Shaping a nanobody against a PepSY domain

The starting design is a nanobody, a single antibody domain, with no reliably predicted position on its target, a PepSY domain-containing protein from Pseudomonadota.

Target sequence: MKIRYIAVATAALLFTGAAVAGPQCTDAPQSEWMSQDTMKQNLDDQGYTIKKFKVTSGNCYEIYGMDKGGVKVEIYFNPVNGEVIKEERDD

Starting nanobody: QVKLEESGGGSVQTGGSLRLTCAASGRTSRIKQMGWFRQAPGKEREFVSGINLKSGSTGYADSVKGRFTISRDNAKNTVDLQMNSLKPEDTAIYYCAASLSSSSLTRRLGYFYWGQGTQVTVSS

Predicted starting complex, target first:
């Protein structure tokens, strides 16, 4: 009589305790997003200096740079509609 | 994806009236709010008036309250600015702007589509 072990693969749901890196902006597919060039041109036209422009894991356009007055800013935009989701200013 | 064209600018004497029209084309169904900003020579571009296209809620800069009226025609994808009792201080290039969000009527950062502007000149 062969003894069969049933291996129960326990899928541990690991909640990675890492801090959330940034906000969640949209679930929309990238085909619905404003182009990066549209976003960058609008910010440049308003006098922003863009130091970094990133697409985040939360589906945001993240801008790091300076506003027209030279104030350091970090801004997360919803790429679908341009809504400011989070903004940090160093003023 | 969204294009804005202003019309109706010109010259008028103090106390006169002008009506500006902004026509939106392209992917206009995504526009949530539209507004007017103005820029006088040597000054920053400033908010004049805005309208939420869904609710019809409006906002005005203090300097134009009671004299300017913003209105919309969603069927034509237009927004008008009726400017009455014009003063020399109203002289500026007037820009139409559109936002795909409705978070703030007055904040320039939230407006991502702009027209080329139309000149309004009010002589004394």
């Amino acid at each position: 009589m062969k003894i069969r072990y049933i291996a129960v693969a326990t899928a541990a749901l690991l909640f990675t305790g890492a801090a959330v890196a940034g906000p969640q902006c949209t679930d929309a597919p990238q085909s619905e997003w404003m182009s990066q060039d549209t976003m960058k041109q609008n910010l440049d036209d308003q006098g922003y200096t863009i130091k970094k422009f990133k697409v985040t894991s939360g589906n945001c356009y993240e801008i790091y740079g300076m506003d027209k007055g030279g104030v350091k800013v970090e801004i997360y935009f919803n790429p679908v509609n341009g809504e400011v989701i989070k903004e940090e200013r160093d003023d | 994806q969204v294009k804005l064209e202003e019309s109706g600018g010109g010259s008028v004497q103090t106390g006169g009236s002008l009506r500006l029209t902004c026509a939106a084309s392209g992917r206009t169904s995504r526009i949530k709010q539209m507004g007017w900003f103005r820029q006088a020579p040597g000054k920053e571009r400033e908010f004049v008036s805005g309208i939420n296209l869904k609710s019809g809620s409006t906002g005005y800069a203090d300097s134009v309250k009671g004299r300017f009226t913003i209105s919309r025609d969603n069927a034509k994808n237009t927004v008008d600015l009726q400017m009455n009792s014009l003063k020399p201080e109203d002289t500026a290039i007037y820009y139409c702007a559109a936002s795909l969000s409705s978070s703030s009527l007055t904040r320039r950062l939230g407006y991502f589509y702009w027209g080329q502007g139309t000149q309004v000149t009010v002589s004394s």

Residues are numbered sequentially along each chain, not by an antibody scheme. Every structure and effect here comes from computation, with nothing measured by experiment. Each round mutates the nanobody and compares it with the baseline, the best design so far.

What happens with Arg27Leu in the CDR1 loop and Phe112Asn in the CDR3 loop, where neither original residue has a known partner? The pair scores below the start and is dropped. The nanobody still has no dependable placement, so contacts cannot explain the difference.

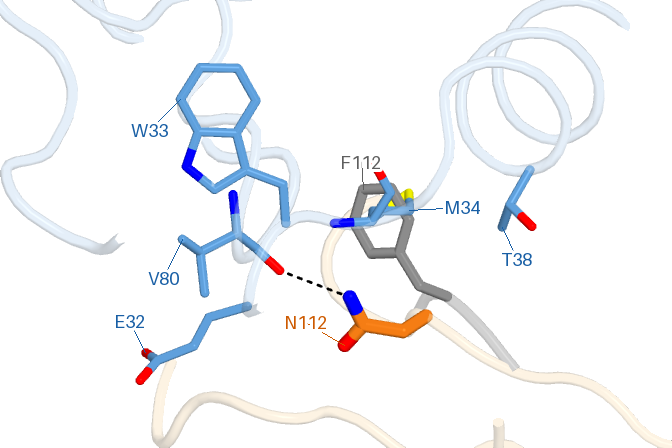
Phe112Asn near target Trp33, Met34 and Thr38, with the old binder laid onto the new pose (old side chain gray, new one orange, target residues blue). Only one of the repeated predictions is pictured each time, with dashes for its possible hydrogen bonds; the text goes by what most predictions agree on, which may be fewer bonds.

How about Arg108Met and Leu109Ile, CDR3 neighbors that also lack known partners? Predicted binding is stronger, and this becomes the baseline. A defined pose emerges, with Ile109 nestled against target Leu43, Tyr48, Phe77 and Val84. Both new residues hydrogen-bond through their backbones to target Gln46, which Met108 also leans on. Isoleucine plausibly suits this hydrophobic patch, though either mutation could be responsible.

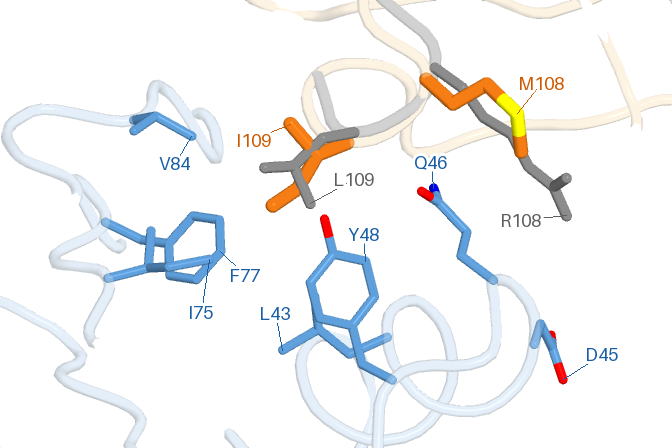
Arg108Met and Leu109Ile with target Leu43, Gln46, Tyr48, Phe77 and Val84.

What of Gln33Val in CDR1 and Gly110Gln in CDR3, two positions without lasting target contact? The result is a large predicted gain, and both are kept. Val33 stays off the interface, while Gln110 lies against target Glu83 and Val84 and hydrogen-bonds to the latter's backbone. The nanobody's Arg107 also reaches Val84 as Ile109 lets go of it. Glutamine offers reach and an amide that glycine lacks, a likely benefit, although it is not tested alone.

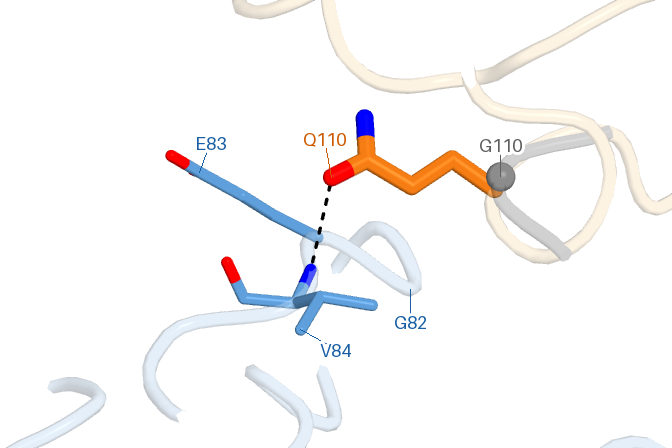
Gly110Gln beside target Gly82, Glu83 and Val84.

Next, what do Arg30Lys, Leu100Tyr and Tyr111Gly do together? Arg30 in CDR1 hydrogen-bonds to the backbone of target Val80. In CDR3, Leu100 rests on target Asn81, and Tyr111 grazes target Asn42 and Gln46. The variant scores far below the baseline and can no longer be placed reliably. Altered hydrogen bonding, a bulky ring at 100 or a floppier loop could each contribute.

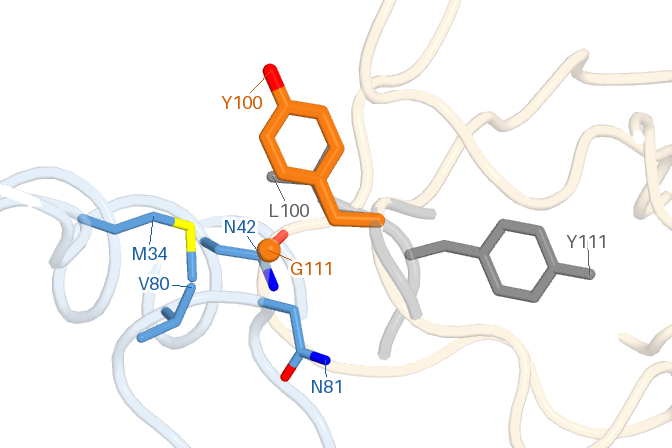
Leu100Tyr and Tyr111Gly laid onto the earlier pose, near target Asn42, Val80 and Asn81.

Does Ser101Ala matter, given that this CDR3 serine sits against target Asn81 and Glu83? It is predicted to improve binding and joins the baseline. Alanine touches the same residues, so the contacts give no direct explanation. Perhaps the serine hydroxyl was being shielded from water without earning a hydrogen bond in return.

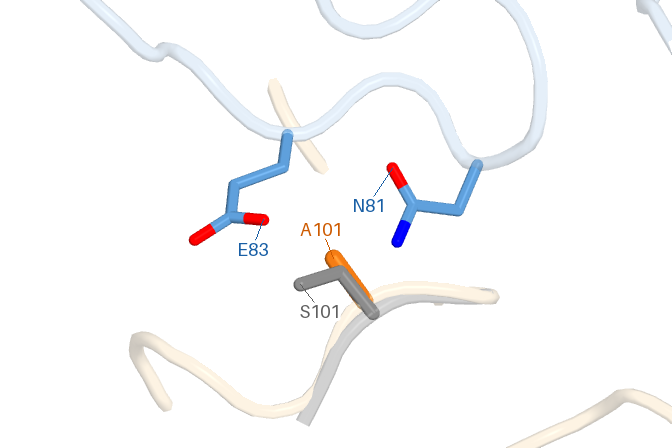
Ser101Ala next to target Asn81 and Glu83.

What follows from Leu100Val and Ser103Leu in CDR3? Leu100 contacts target Asn81, while Ser103 touches and hydrogen-bonds to target Glu83. Predicted binding is much weaker, and the pose becomes uncertain. Leucine cannot donate serine's side-chain hydrogen bond to the acid, and valine is shorter than the leucine it replaces, so both are suspects.

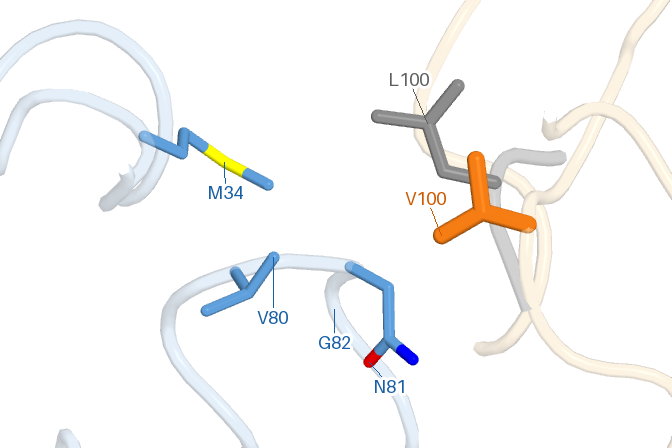
Leu100Val near target Met34, Val80, Asn81 and Gly82.

And Leu100Ile alone, which swaps the leucine on target Asn81 for its isomer? This brings a large predicted loss. Ile100 still meets Asn81, but farther along the loop Arg107 loses target Val84 and Ile109 stops resting on target Gln46. Isoleucine branches closer to the backbone than leucine, which may shift how CDR3 sits.

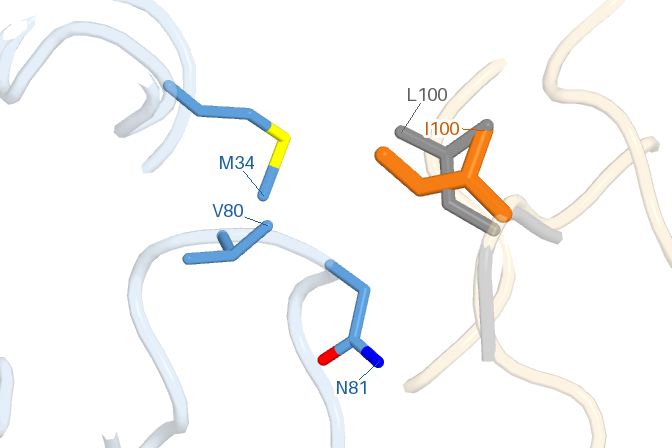
Leu100Ile near target Met34, Val80 and Asn81.

How do Leu100Thr, Arg107His and Phe112Met fare? Besides the leucine on target Asn81, they replace an arginine that touches target Val84 and forms a salt bridge with Glu87, and a ring lying across target Met34, Met39, Asn42 and Gly82. The trio scores well below the baseline, with no clear docking position. Histidine is short and mostly uncharged, and methionine has no flat aromatic face, so several contacts probably suffer together.

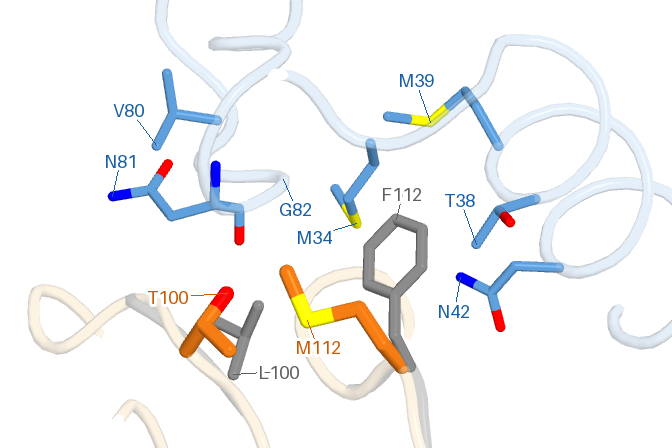
Leu100Thr and Phe112Met laid onto the earlier pose, near target Met34, Met39, Asn42 and Asn81.

What about Ser104Gly, Met108Pro and Gln110Leu, all in CDR3? Ser104 has no regular partner, Met108 bonds through its backbone to target Gln46, and Gln110 touches target Glu83 and Val84, hydrogen-bonding to the latter. They are predicted to impair binding severely. Pro108 keeps the backbone bond, but Leu110 retains only nonpolar contact with Val84. The nanobody's Ser103 loses Glu83 and its Arg107 loses Val84. New hydrogen bonds, from nanobody Arg30 to target Glu32 and from nanobody Tyr111 and Trp114 to target Asn42, apparently cannot make up for the loosened hold around Glu83 and Val84.

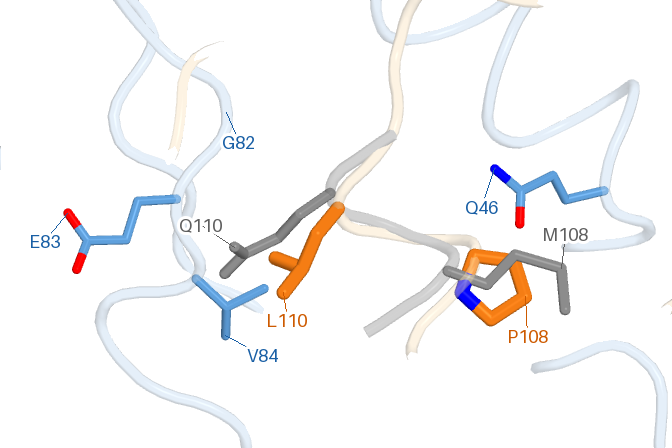
Met108Pro and Gln110Leu with target Gln46, Glu83 and Val84.

Where do Tyr111Asn and Phe112Tyr lead? Tyr111 only brushes target Asn42 and Gln46, whereas Phe112 covers the surface around target Met34 and Met39. Predicted binding is far weaker, and no convincing pose remains. An added hydroxyl may be awkward beside those methionines, though the change at 111 could matter as much.

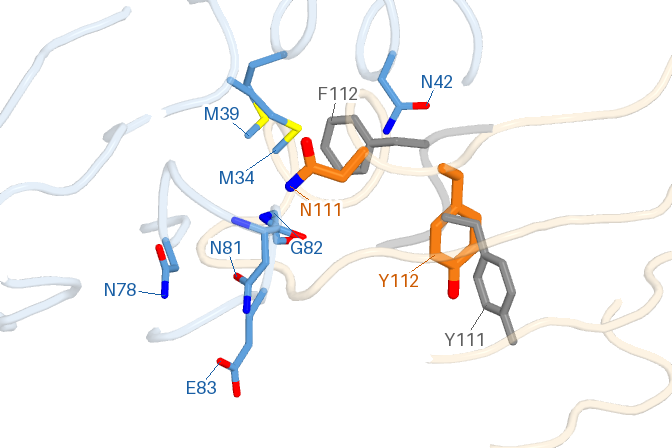
Tyr111Asn and Phe112Tyr laid onto the earlier pose, near target Met34, Met39, Asn42 and Gly82.

What is the effect of Met108Lys with Ile109Gln? Met108 makes its backbone bond to target Gln46. Ile109 now bonds through its backbone to target Asn42 and fits against Leu43, Gln46, Tyr48 and Phe77. The predicted loss is large, and the placement turns unreliable. Putting a polar amide into a mostly hydrophobic patch is a likely cost, with the lysine's share unknown.

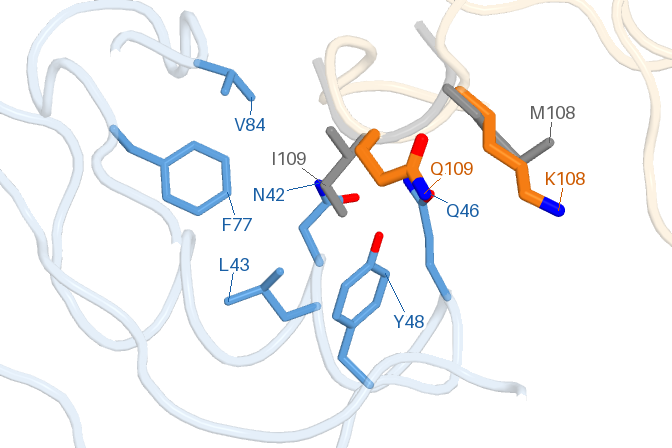
Met108Lys and Ile109Gln laid onto the earlier pose, near target Leu43, Gln46, Tyr48 and Phe77.

How does the design respond to Ala101Glu, Ser104Gly and Phe112Val? Ala101 adjoins target Asn81 and Glu83, Ser104 has no steady contact, and Phe112 spans the target's methionine surface. It scores far below the baseline and lacks a settled pose. Glu101 would put a negative charge beside Glu83, and valine would cover less than the ring does, so either might be the cause.

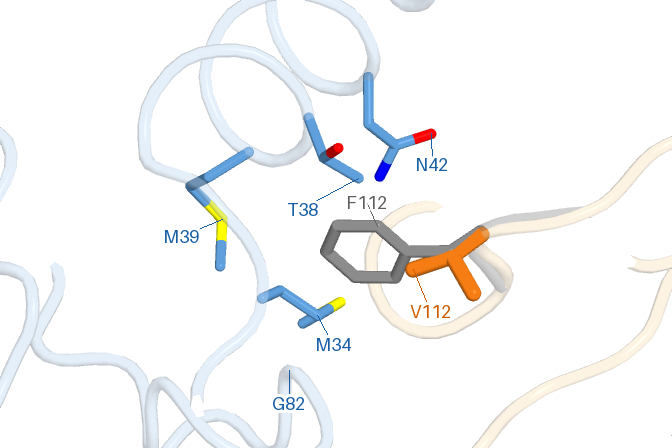
Phe112Val laid onto the earlier pose, near target Met34, Thr38, Met39 and Asn42.

What comes of Ile109Val and Tyr111Lys, changing the residue on target Leu43, Tyr48 and Phe77 and the one skimming Asn42 and Gln46? Predicted binding weakens sharply, leaving the pose in doubt. Valine is a carbon short of isoleucine and may underfill the patch, but the tyrosine's removal could also be responsible.

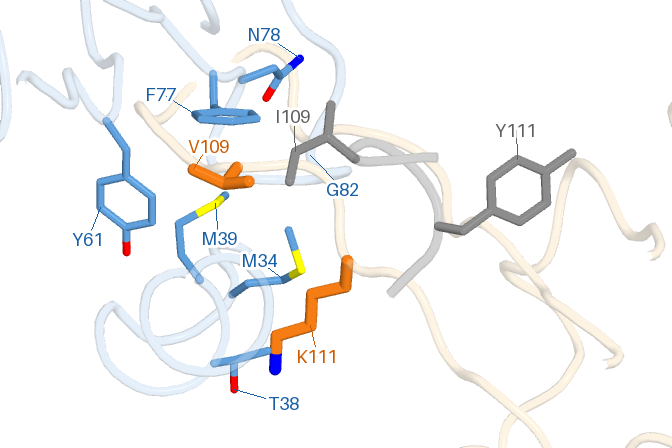
Ile109Val and Tyr111Lys laid onto the earlier pose, near target Met39, Tyr61 and Phe77.

What does Tyr111Trp do by itself, at a position in only light contact with target Asn42 and Gln46? It is predicted to impair binding greatly. Tryptophan makes the same glancing contacts, yet Ser103, Arg107 and Ile109 lose their close fit against target Glu83, Val84 and Gln46, respectively. This suggests that Tyr111 helps shape the loop despite touching little of the target.

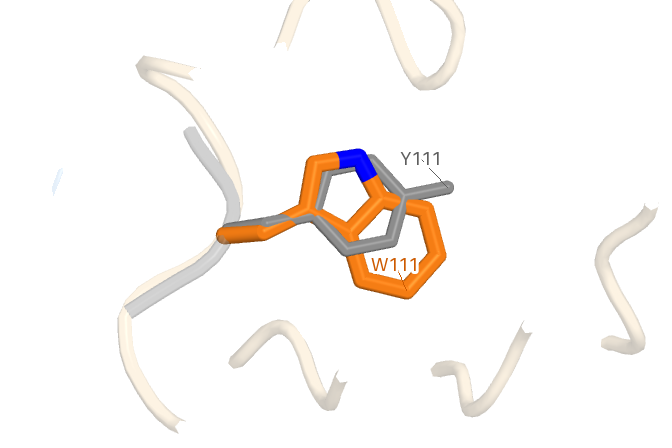
Tyr111Trp, with no target residue close enough to be drawn.

What about the nanobody's Ile31Val and Met34Ile in CDR1, plus Ser104Gly in CDR3, none at a position in steady contact with the target? The variant scores above the baseline and replaces it. The new residues also stay off the target, and Ser103 sits less closely against target Glu83 while keeping its hydrogen bond. Contacts do not explain the predicted gain, which may come from the nanobody's internal packing or loop geometry.

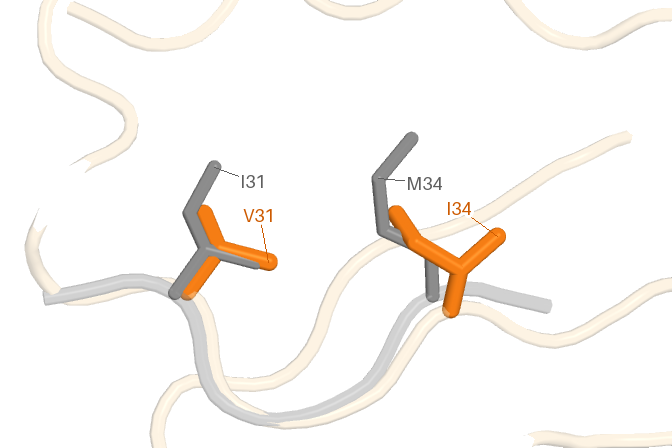
The nanobody's Ile31Val and Met34Ile, with no target residue close enough to be drawn.

How do Leu100Ser and Phe112Arg compare with this baseline? Leu100 still rests on target Asn81, and Phe112 on target Met34, Thr38, Met39, Asn42 and Gly82. They bring a heavy predicted loss and an unresolved pose. Trading hydrophobic side chains for a small polar one and a charged one probably spoils the fit.

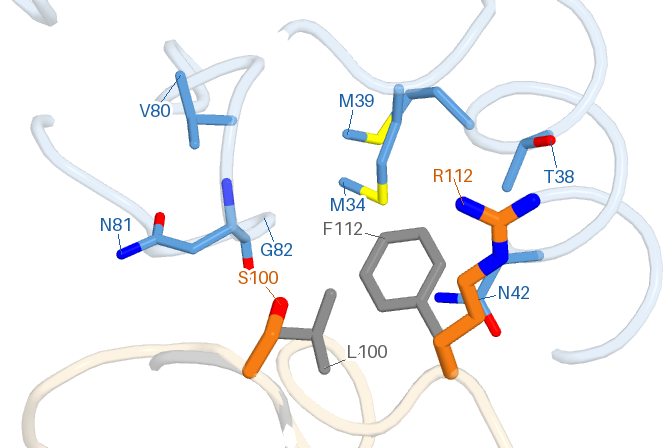
Leu100Ser and Phe112Arg laid onto the earlier pose, near target Met34, Thr38, Met39 and Asn81.

What does Leu100Thr do alone, in place of the leucine against target Asn81? Predicted binding is much weaker. Thr100 keeps that contact and even adds a hydrogen bond to the Asn81 backbone, as does the backbone of neighboring Ala101. Extra bonds therefore need not help. Together with the isoleucine result, this suggests that leucine's particular shape is what counts.

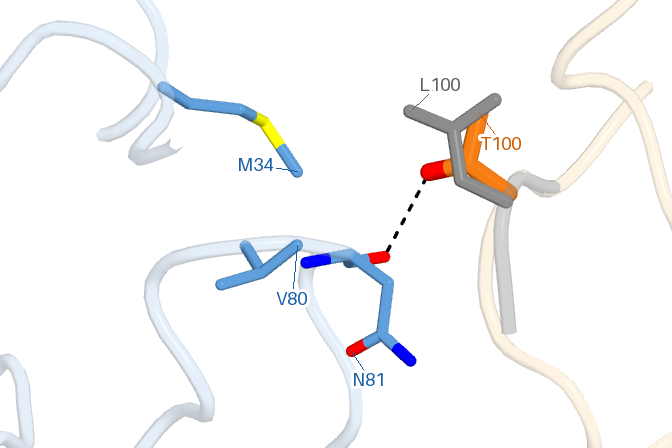
Leu100Thr near target Met34, Val80 and Asn81.

And what if Leu100Thr comes with Phe112Tyr, altering both the contact with target Asn81 and the ring on the methionine surface? The pair scores far below the baseline, without a trustworthy pose. The threonine is already costly alone, so the tyrosine's own effect is unclear, but it offers no rescue.

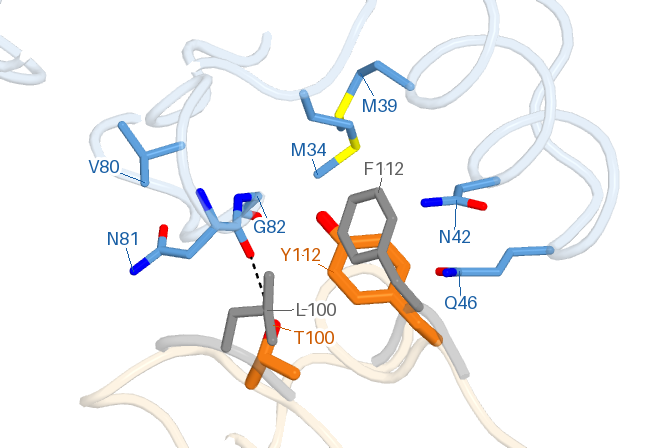
Leu100Thr and Phe112Tyr with target Met34, Met39, Asn42 and Asn81.

The best design overall carries Ile31Val, Gln33Val, Met34Ile, Ser101Ala, Ser104Gly, Arg108Met, Leu109Ile and Gly110Gln. It scores far above the start and has a confidently predicted interface.

Final nanobody: QVKLEESGGGSVQTGGSLRLTCAASGRTSRVKVIGWFRQAPGKEREFVSGINLKSGSTGYADSVKGRFTISRDNAKNTVDLQMNSLKPEDTAIYYCAASLASSGLTRMIQYFYWGQGTQVTVSS

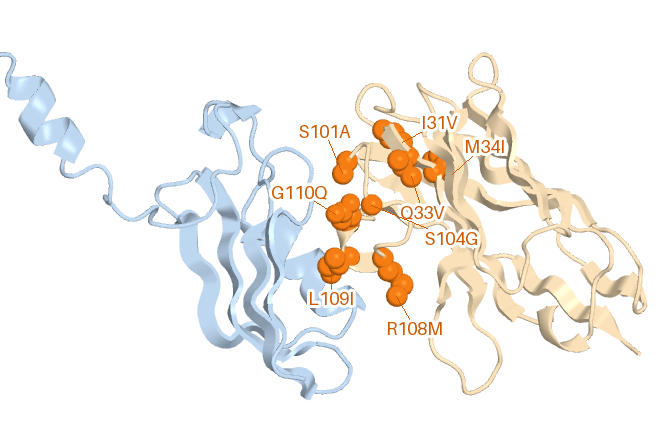
The whole final complex, with the target pale blue, the nanobody pale orange and side chains that differ from the start as orange spheres.

For this target, the predictions favor an interface carried by CDR3. Nanobody Ile109 supplies a branched hydrophobic side chain for target Leu43, Tyr48 and Phe77, and Phe112 a nonpolar ring for target Met34 and Met39, although neither is varied alone. Position 100 prefers leucine against target Asn81, and position 101 a small nonpolar alanine.

Polar contacts surround these. Nanobody Ser103 hydrogen-bonds to target Glu83 and Gln110 to the backbone of target Val84, while the loop's backbone at 108, 109 and 111 engages target Gln46 and Asn42. Salt bridges join nanobody Arg107 to target Glu87 and framework Glu44 to target Lys68.

The predictions argue most directly against isoleucine or threonine at 100 and tryptophan in place of Tyr111. With less certainty, since these changes come in combinations, they also discourage polar or smaller residues at 109 and 112, an acid at 101, and giving up the polar side chains at 103, 107 and 110.